# Reshaping a nanobody against a Natrinema output domain

A serine, flanked by leucine and phenylalanine on a strand, is the landmark of this site on the halobacterial output domain-containing protein from Natrinema. All structures and outcomes here are computed predictions, plausible but never measured.

Target sequence: MTRHDGTSTANSPGDGSDSEPYTARYDWDGTDLPSSSIVRTVAAVTGMEPADMRPLYDVVDAEAVDRLFTRTRGRARPERLSFRFEDCDVTVHGDGRVVVAV

Starting nanobody: EVQLVESGGGLVQPGGSLRLSCAASGRSLSTLTMAWYRQAPGKGRELVAGITPSGSTDYADSVKGRFTISRDNAKNTLYLQMNSLRPEDTAVYYCAAVFLRGSSVTFTSSDFFKYWGQGTLVTVSS

Predicted structure:
Amino acid sequence: MTRHDGTSTANSPGDGSDSEPYTARYDWDGTDLPSSSIVRTVAAVTGMEPADMRPLYDVVDAEAVDRLFTRTRGRARPERLSFRFEDCDVTVHGDGRVVVAV
Amino acid sequence: EVQLVESGGGLVQPGGSLRLSCAASGRSLSTLTMAWYRQAPGKGRELVAGITPSGSTDYADSVKGRFTISRDNAKNTLYLQMNSLRPEDTAVYYCAAVFLRGSSVTFTSSDFFKYWGQGTLVTVSS
């Protein structure tokens, strides 16, 4: 059984991971939508139920976010978007990463 | 919803300057991520510059140091100051907007933007 130390860096109350944001990886070419992936990732970081979270539409046009990360033929440059949502800093990358820092 | 009206285009000599304006209505600029795009004859639309509600900006490499994007939230107007104009800057310039309260974004695709103006023509010719 692999054990993790339950003690984290204590620079911020409540999460203990000030210097290491949480990263989840998704497949924008598969069935993952960026908009729902953002909500799921933030829910995991904050411990909130999705039903208790503010709608993502309060801070971004979710359809625009989904369009931004849809690949087009021949486009190689990574796309990136950052915003605040549920008191977290959220960064979404074209390569499938959603990075959340409290 | 949001309406965008560009103005300030015209004929200018190489090395000259113009300032483009984009008057927005229906929604405050403080909630919009905005950009200037341009389209030269026979080419697709390309990013010129973008700005977020937080004031973060991005510029195409071809215009860095010559063009400045700015906004006046009290007048609900976006600007593009264009200095040291070159013949290759000749294009129809479009103002674009989308609801996004983001702190930064890579402005890579015109499909990101929901609202568009009708364009203003800039011609740089001797």
């Amino acid at each position: 059984m692999t054990r993790h130390d339950g003690t984290s860096t204590a620079n911020s109350p409540g999460d203990g991971s000030d210097s290491e944001p949480y990263t989840a990886r998704y497949d924008w070419d598969g069935t993952d939508l960026p908009s729902s992936s953002i909500v799921r990732t933030v829910a995991a970081v904050t411990g909130m139920e999705p039903a208790d979270m503010r709608p993502l539409y309060d801070v971004v046009d979710a359809e625009a976010v989904d369009r931004l990360f849809t690949r087009t033929r021949g486009r190689a440059r990574p796309e990136r978007l950052s915003f605040r949502f549920e008191d977290c800093d959220v960064t979404v990358h074209g390569d499938g990463r959603v990075v959340v820092a409290v | 919803e949001v309406q965008l009206v560009e103005s300030g285009g015209g004929l200018v000599q190489p090395g000259g300057s113009l300032r483009l304006s984009c008057a927005a209505s229906g929604r405050s600029l403080s909630t919009l991520t905005m950009a200037w795009y341009r389209q030269a004859p026979g080419k697709g639309r390309e990013l010129v510059a973008g700005i977020t509600p937080s004031g973060s900006t991005d510029y195409a490499d071809s215009v860095k140091g010559r063009f400045t994007i700015s906004r006046d939230n009290a007048k609900n107007t976006l600007y593009l100051q264009m200095n040291s104009l070159r013949p290759e800057d000749t294009a129809v310039y479009y103002c674009a907007a989308v609801f996004l309260r983001g702190s930064s974004v890579t402005f890579t695709s015109s499909d990101f933007f929901k609202y568009w103006g009708q364009g203003t023509l800039v011609t740089v010719s001797s």

Numbering runs sequentially along each chain, not by an antibody scheme. Each candidate is compared with its parent, the best design so far. Substitutions lie in the binder's third antigen-binding loop, CDR3, unless noted.

## Arg101→Glu and Phe107→Tyr

Q: How does Arg101→Glu with Phe107→Tyr fare?

A: It brings a large predicted loss. Arg101 packs against target Val59 and hydrogen-bonds to it backbone to backbone, while Phe107 has no steady partner. The candidate cannot be placed confidently, perhaps because glutamate repels nearby target Asp58.

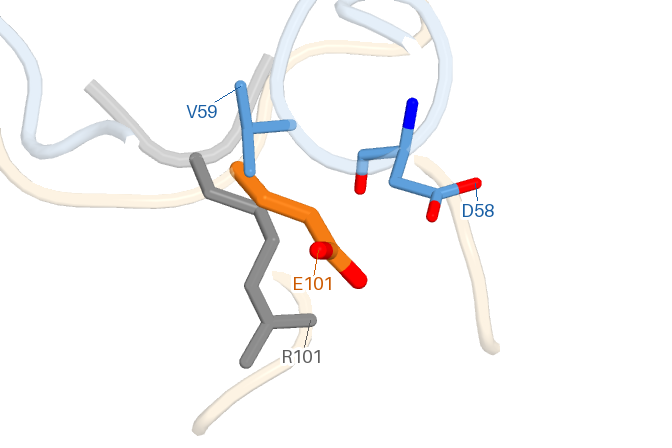
Arg101→Glu beside target Asp58 and Val59, with the old side chain gray, the new one orange and target residues blue. The close-ups each come from a single predicted structure, whose polar contacts are dashed; a bond that most other predictions lack is treated as absent in the text.

## Ser104→Gly, Thr108→Ser and Ser109→Thr

Q: What do Ser104→Gly, Thr108→Ser and Ser109→Thr do?

A: They are predicted to diminish binding. The parent's Ser104 pairs backbones with target Ser82, while Thr108 and Ser109 graze target Leu68 and Arg75, respectively. No reliable pose emerges, possibly because flexible glycine loosens that pairing.

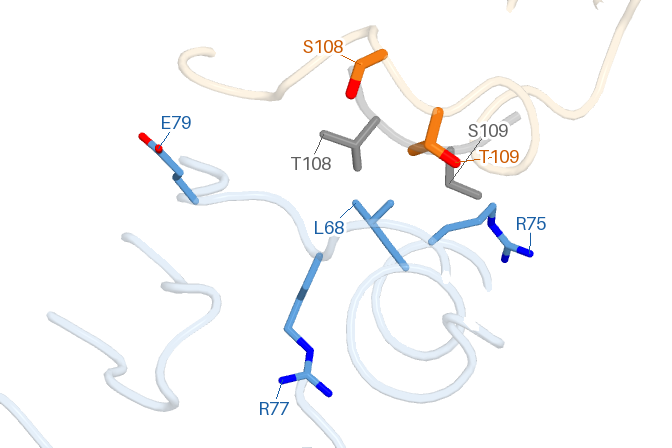
Ser109→Thr and Thr108→Ser with target Leu68, Arg75, Arg77 and Glu79.

## Leu100→Val, Thr108→Lys and Lys114→Ser

Q: What follows from Leu100→Val, Thr108→Lys and Lys114→Ser?

A: Predicted affinity is much lower. Leu100 rests on target Val60, whereas the other two make only glancing contacts. Shorter valine may not reach, but the candidate's placement is too uncertain to tell.

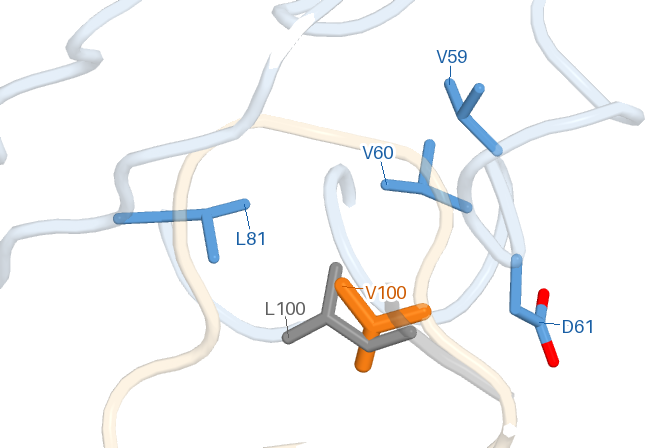
Leu100→Val overlaid on the parent's pose, near target Val60 and Leu81.

## Phe99→Arg and Thr106→Asp

Q: How do Phe99→Arg and Thr106→Asp affect the design?

A: A large predicted loss follows, with no dependable pose. Phe99 lies along target Asp58 through Asp61 and bonds to the latter's backbone; Thr106 brushes target Arg80. Despite the acidic neighbors, arginine may be a poor substitute for a flat, nonpolar ring.

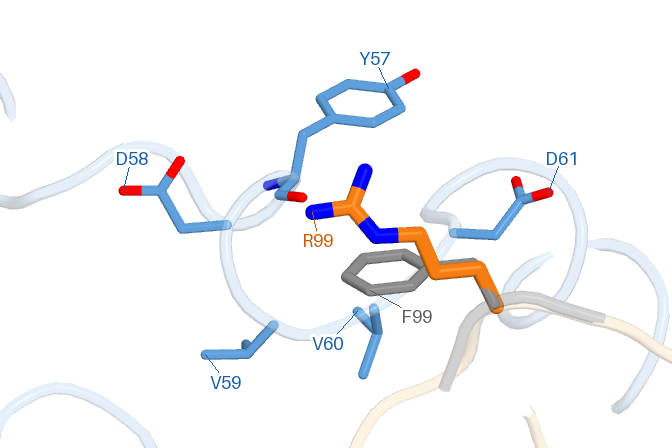
Phe99→Arg overlaid on the parent's pose, along target Tyr57 through Asp61.

## Phe99→Leu and Ser104→Asp

Q: What about Phe99→Leu with Ser104→Asp?

A: Predicted affinity is lower, and the pose is unresolved. Leucine may cover less of target Asp58 through Asp61 than the ring does, or aspartate may disturb the pairing with target Ser82.

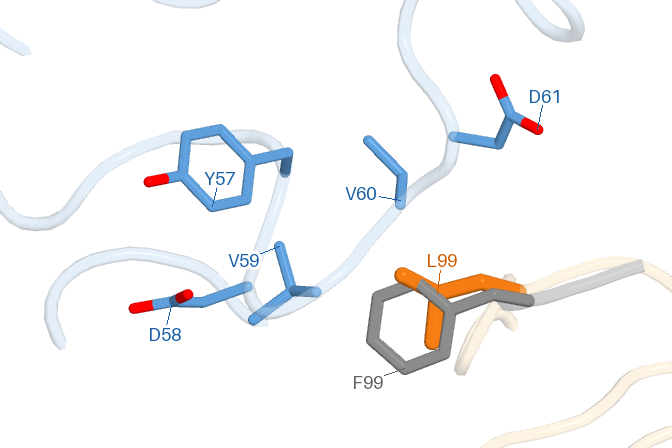
Phe99→Leu beside target Tyr57 through Asp61.

## Leu100→Tyr, Val105→Gln and Phe112→Met

Q: Where do Leu100→Tyr, Val105→Gln and Phe112→Met lead?

A: They are predicted to diminish binding sharply. The original residues pack on target Val60, Leu81 and the Ala64/Leu68 patch, respectively. The candidate finds no convincing fit, plausibly because polar groups intrude on greasy contacts.

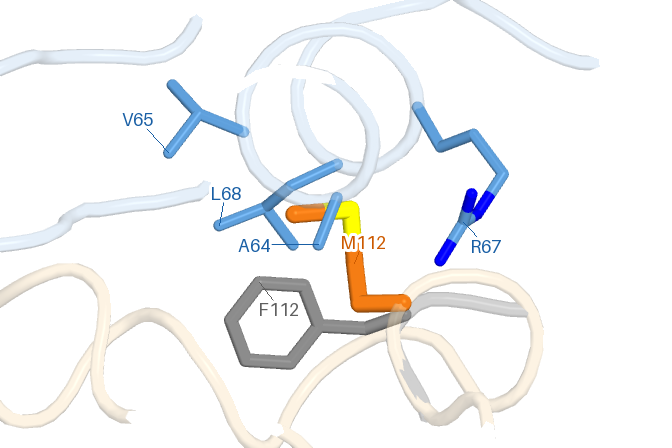
Phe112→Met overlaid on the parent's pose, by target Ala64, Val65, Arg67 and Leu68.

## Arg101→Gly and Asp111→Glu

Q: What happens with Arg101→Gly and Asp111→Glu?

A: The predicted loss is large. Both parent residues hydrogen-bond through their backbones, to target Val59 and Arg67, respectively. The candidate lacks a trustworthy pose; glycine may sacrifice packing and leave the loop too mobile.

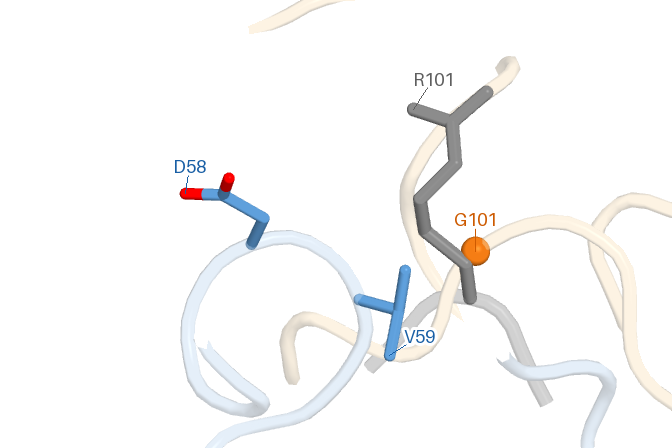
Arg101→Gly near target Asp58 and Val59.

## Gly102→Ala and Lys114→Ser

Q: How does Gly102→Ala with Lys114→Ser fare?

A: The pair is predicted to boost binding. Gly102 has no steady contact, but alanine brushes target Leu81, Ser82 and Phe83. Position 114 grazes target Asp61 and Arg67 either way. Binder Ser103 now packs on target Ser82, and Ser104 gains hydrogen bonding to it, so alanine may steady the loop against the strand. Both substitutions carry forward.

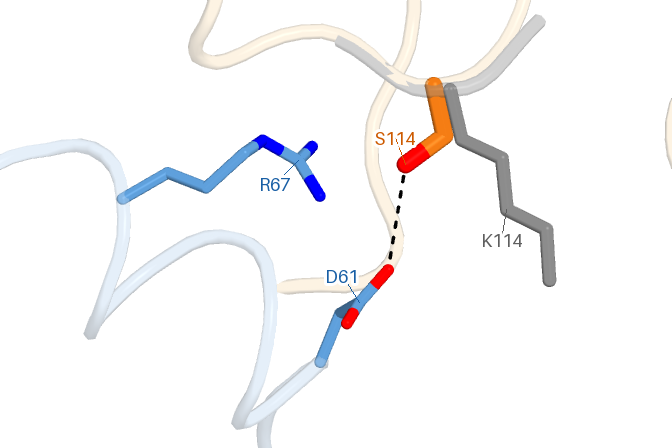
Lys114→Ser with target Asp61 and Arg67.

## Ser104→Gly, Ser109→Leu and Phe112→Met

Q: What do Ser104→Gly, Ser109→Leu and Phe112→Met do?

A: They give a predicted loss. Gly104 gives up the hydrogen bonds to target Ser82, and Leu109 loses a light touch on target Arg75. Met112 still packs on target Leu68 and bonds through its backbone to target Arg67. Binder Ser103's packing and Asp111's salt bridge to target Arg75 also vanish, suggesting wider loosening.

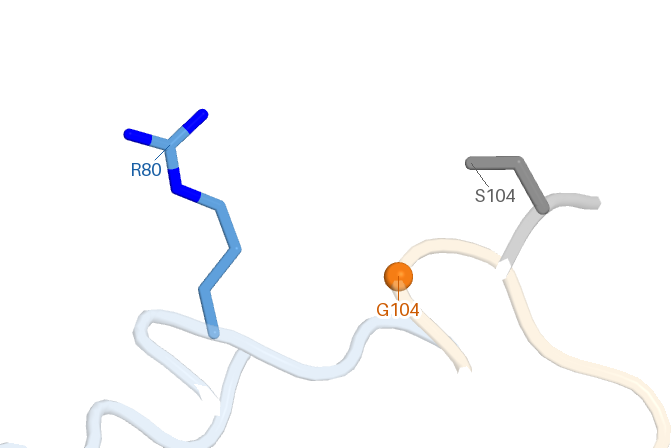
Ser104→Gly near target Arg80, with the parent overlaid on the candidate's pose.

## Ser104→Thr and Thr106→Gln

Q: What follows from Ser104→Thr and Thr106→Gln?

A: Predicted affinity is lower. Thr104 preserves the bonds to target Ser82. Gln106 trades packing on target Pro78 and backbone pairing with target Arg80 for a bond to target Glu79's backbone, making it the likelier cause.

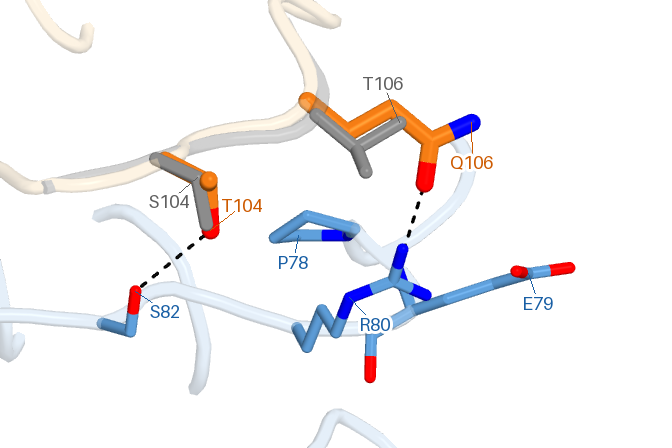
Ser104→Thr and Thr106→Gln with target Pro78, Glu79, Arg80 and Ser82.

## Val98→Asn, Phe99→Arg and Arg101→Tyr

Q: How do Val98→Asn, Phe99→Arg and Arg101→Tyr compare with the parent?

A: Predicted affinity is far lower, and no credible pose remains. Val98 only skims target Asp61 and Ala64, but Phe99 and Arg101 both grip target Val59. Disrupting that shared packing may explain the result.

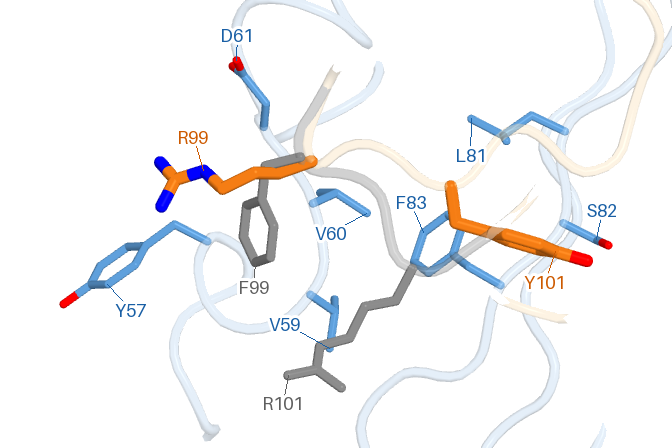
Phe99→Arg and Arg101→Tyr overlaid on the parent's pose, near target Val59 through Asp61 and Leu81 through Phe83.

## Val105→Tyr, Thr108→Leu and Asp111→Glu

Q: What about Val105→Tyr, Thr108→Leu and Asp111→Glu?

A: The result is a large predicted loss. In the parent, Val105 packs on target Leu81, Thr108 bonds to target Ala76's backbone, and Asp111 engages target Arg67 and Arg75. Tyrosine might crowd the strand, though the new contacts cannot be determined.

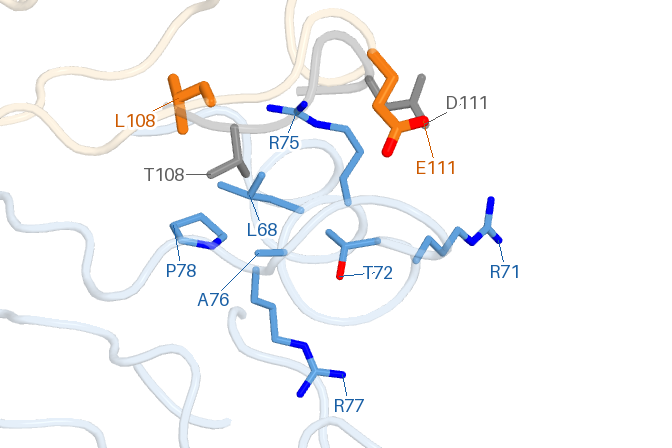
Asp111→Glu and Thr108→Leu near target Leu68, Arg71, Arg75 and Ala76.

## Leu29→Ile, Arg101→Leu and Thr108→Ser

Q: Where do Leu29→Ile, Arg101→Leu and Thr108→Ser lead?

A: Predicted affinity is higher, and this candidate becomes the parent. Position 29, in CDR1, has no steady contact before or after. Leu101 keeps arginine's packing and backbone bond with target Val59, so positive charge seems dispensable. Ser108 loses the bond to target Ala76, and binder Asp111 its bond to target Arg67. These contacts do not explain the gain.

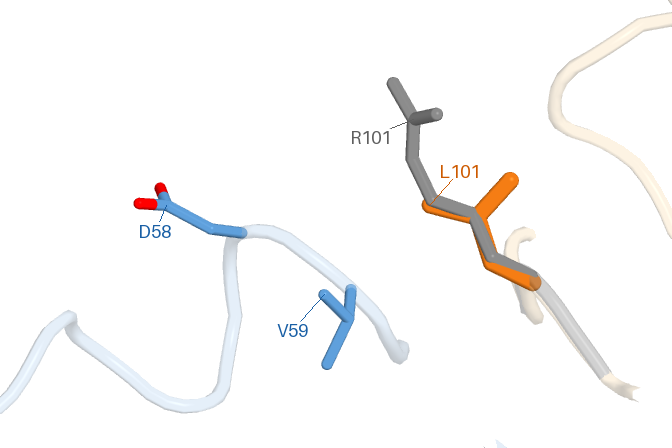
Arg101→Leu beside target Asp58 and Val59.

## Ser103→Thr and Phe112→Leu

Q: What happens with Ser103→Thr and Phe112→Leu?

A: They bring a predicted gain, and both are kept. Thr103 retains backbone pairing with target Ser82 and exchanges packing for a further hydrogen bond. Where Phe112 packs on target Leu68, leucine also reaches target Ala64 and bonds through its backbone to target Arg67, perhaps fitting the helix more closely. Binder Thr106 adds a bond to target Arg80, and Asp111 and Ser114 add bonds to target Arg67, although Asp111 stops packing on target Arg75.

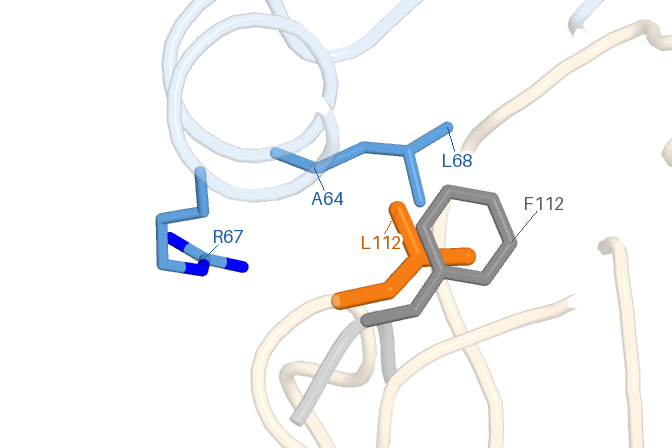
Phe112→Leu with target Ala64, Arg67 and Leu68.

## Phe99→Asn and Leu101→Trp

Q: How does Phe99→Asn with Leu101→Trp fare?

A: The pair is predicted to diminish binding greatly. Both parent residues pack on target Val59, but the candidate cannot be reliably positioned. Small, polar asparagine may cover too little surface, and tryptophan may be too bulky.

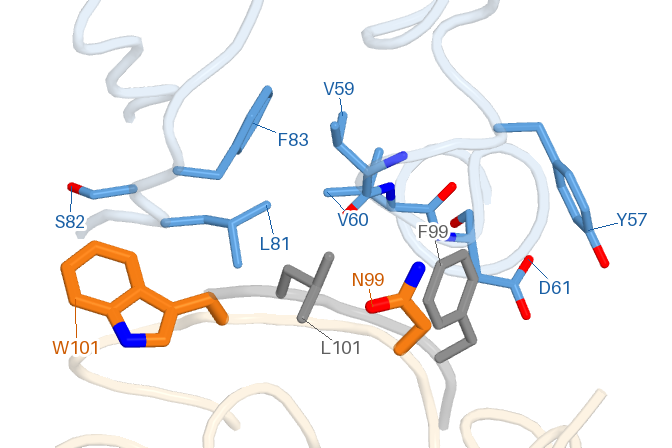
Phe99→Asn and Leu101→Trp near target Tyr57, Val59 through Asp61, and Phe83.

## Thr106→Leu and Phe113→Tyr

Q: What do Thr106→Leu and Phe113→Tyr do?

A: Predicted affinity is much lower. Thr106 hydrogen-bonds to the backbones of target Pro78 and Arg80; leucine, lacking a hydroxyl, merely packs on the latter. Target Arg67 loses both its light contact with position 113 and its bond with binder Ser114. The missing hydrogen bonds probably contribute.

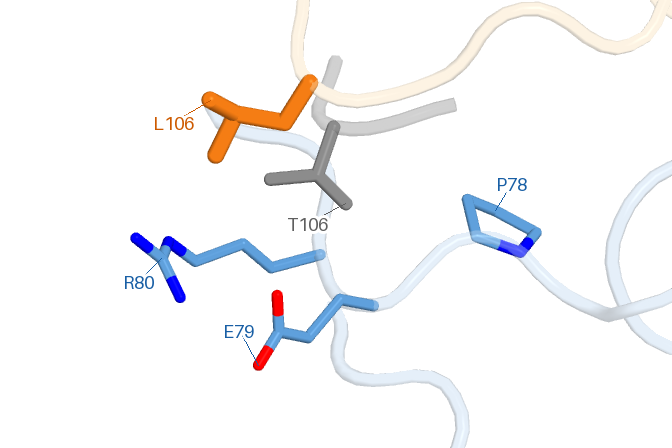
Thr106→Leu beside target Pro78, Glu79 and Arg80.

## Phe107→Trp and Phe113→Tyr

Q: What follows from Phe107→Trp and Phe113→Tyr?

A: They produce a predicted loss. Trp107 drops a faint contact with target Arg77, while position 113 still grazes target Arg67. Such small changes leave the outcome unexplained.

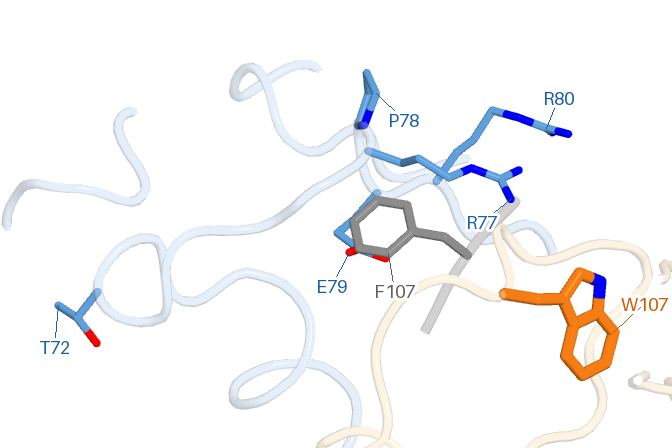
Phe107→Trp with target Thr72 and Arg77 through Arg80.

## The resulting design

The best design combines Leu29→Ile, Arg101→Leu, Gly102→Ala, Ser103→Thr, Thr108→Ser, Phe112→Leu and Lys114→Ser. Its predicted affinity is far higher than the starting nanobody's, and its interface is confidently modelled.

Final sequence: EVQLVESGGGLVQPGGSLRLSCAASGRSISTLTMAWYRQAPGKGRELVAGITPSGSTDYADSVKGRFTISRDNAKNTLYLQMNSLRPEDTAVYYCAAVFLLATSVTFSSSDLFSYWGQGTLVTVSS

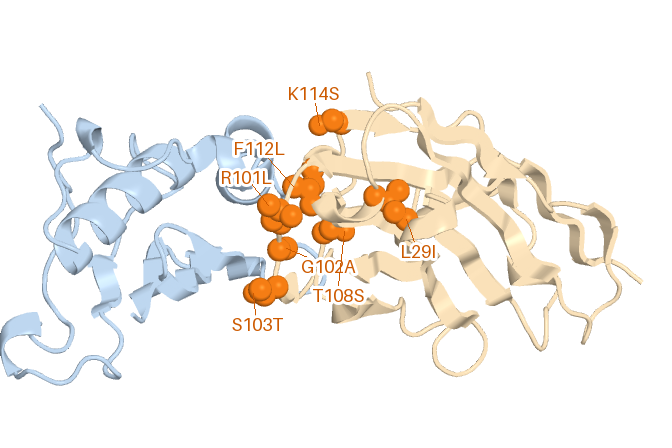
The final complex, with the target pale blue, the binder pale orange and side chains that differ from the start as orange spheres.

## What this target wants

No substitution is tested alone, so individual preferences are inferences. The predictions favor hydrophobic cover for target Val59, Val60 and Leu81: an aromatic ring at binder position 99, leucines at 100 and 101, and valine at 105.

Along target Pro78 through Ser82, they favor backbone pairing reinforced by the small hydroxyl-bearing side chains of binder Thr103, Ser104 and Thr106, preceded by Ala102. At the helix, binder Leu112 suits target Ala64 and Leu68, while Ser114 and the Asp111 backbone engage target Arg67. The binder's own Asp58, in CDR2, forms a salt bridge with target Arg77.

The predictions argue against replacing Phe99, putting glycine at 104, introducing larger or more polar residues at 105, or lengthening 106. At 101, candidates carrying glutamate, glycine or a bulky aromatic all show large predicted losses.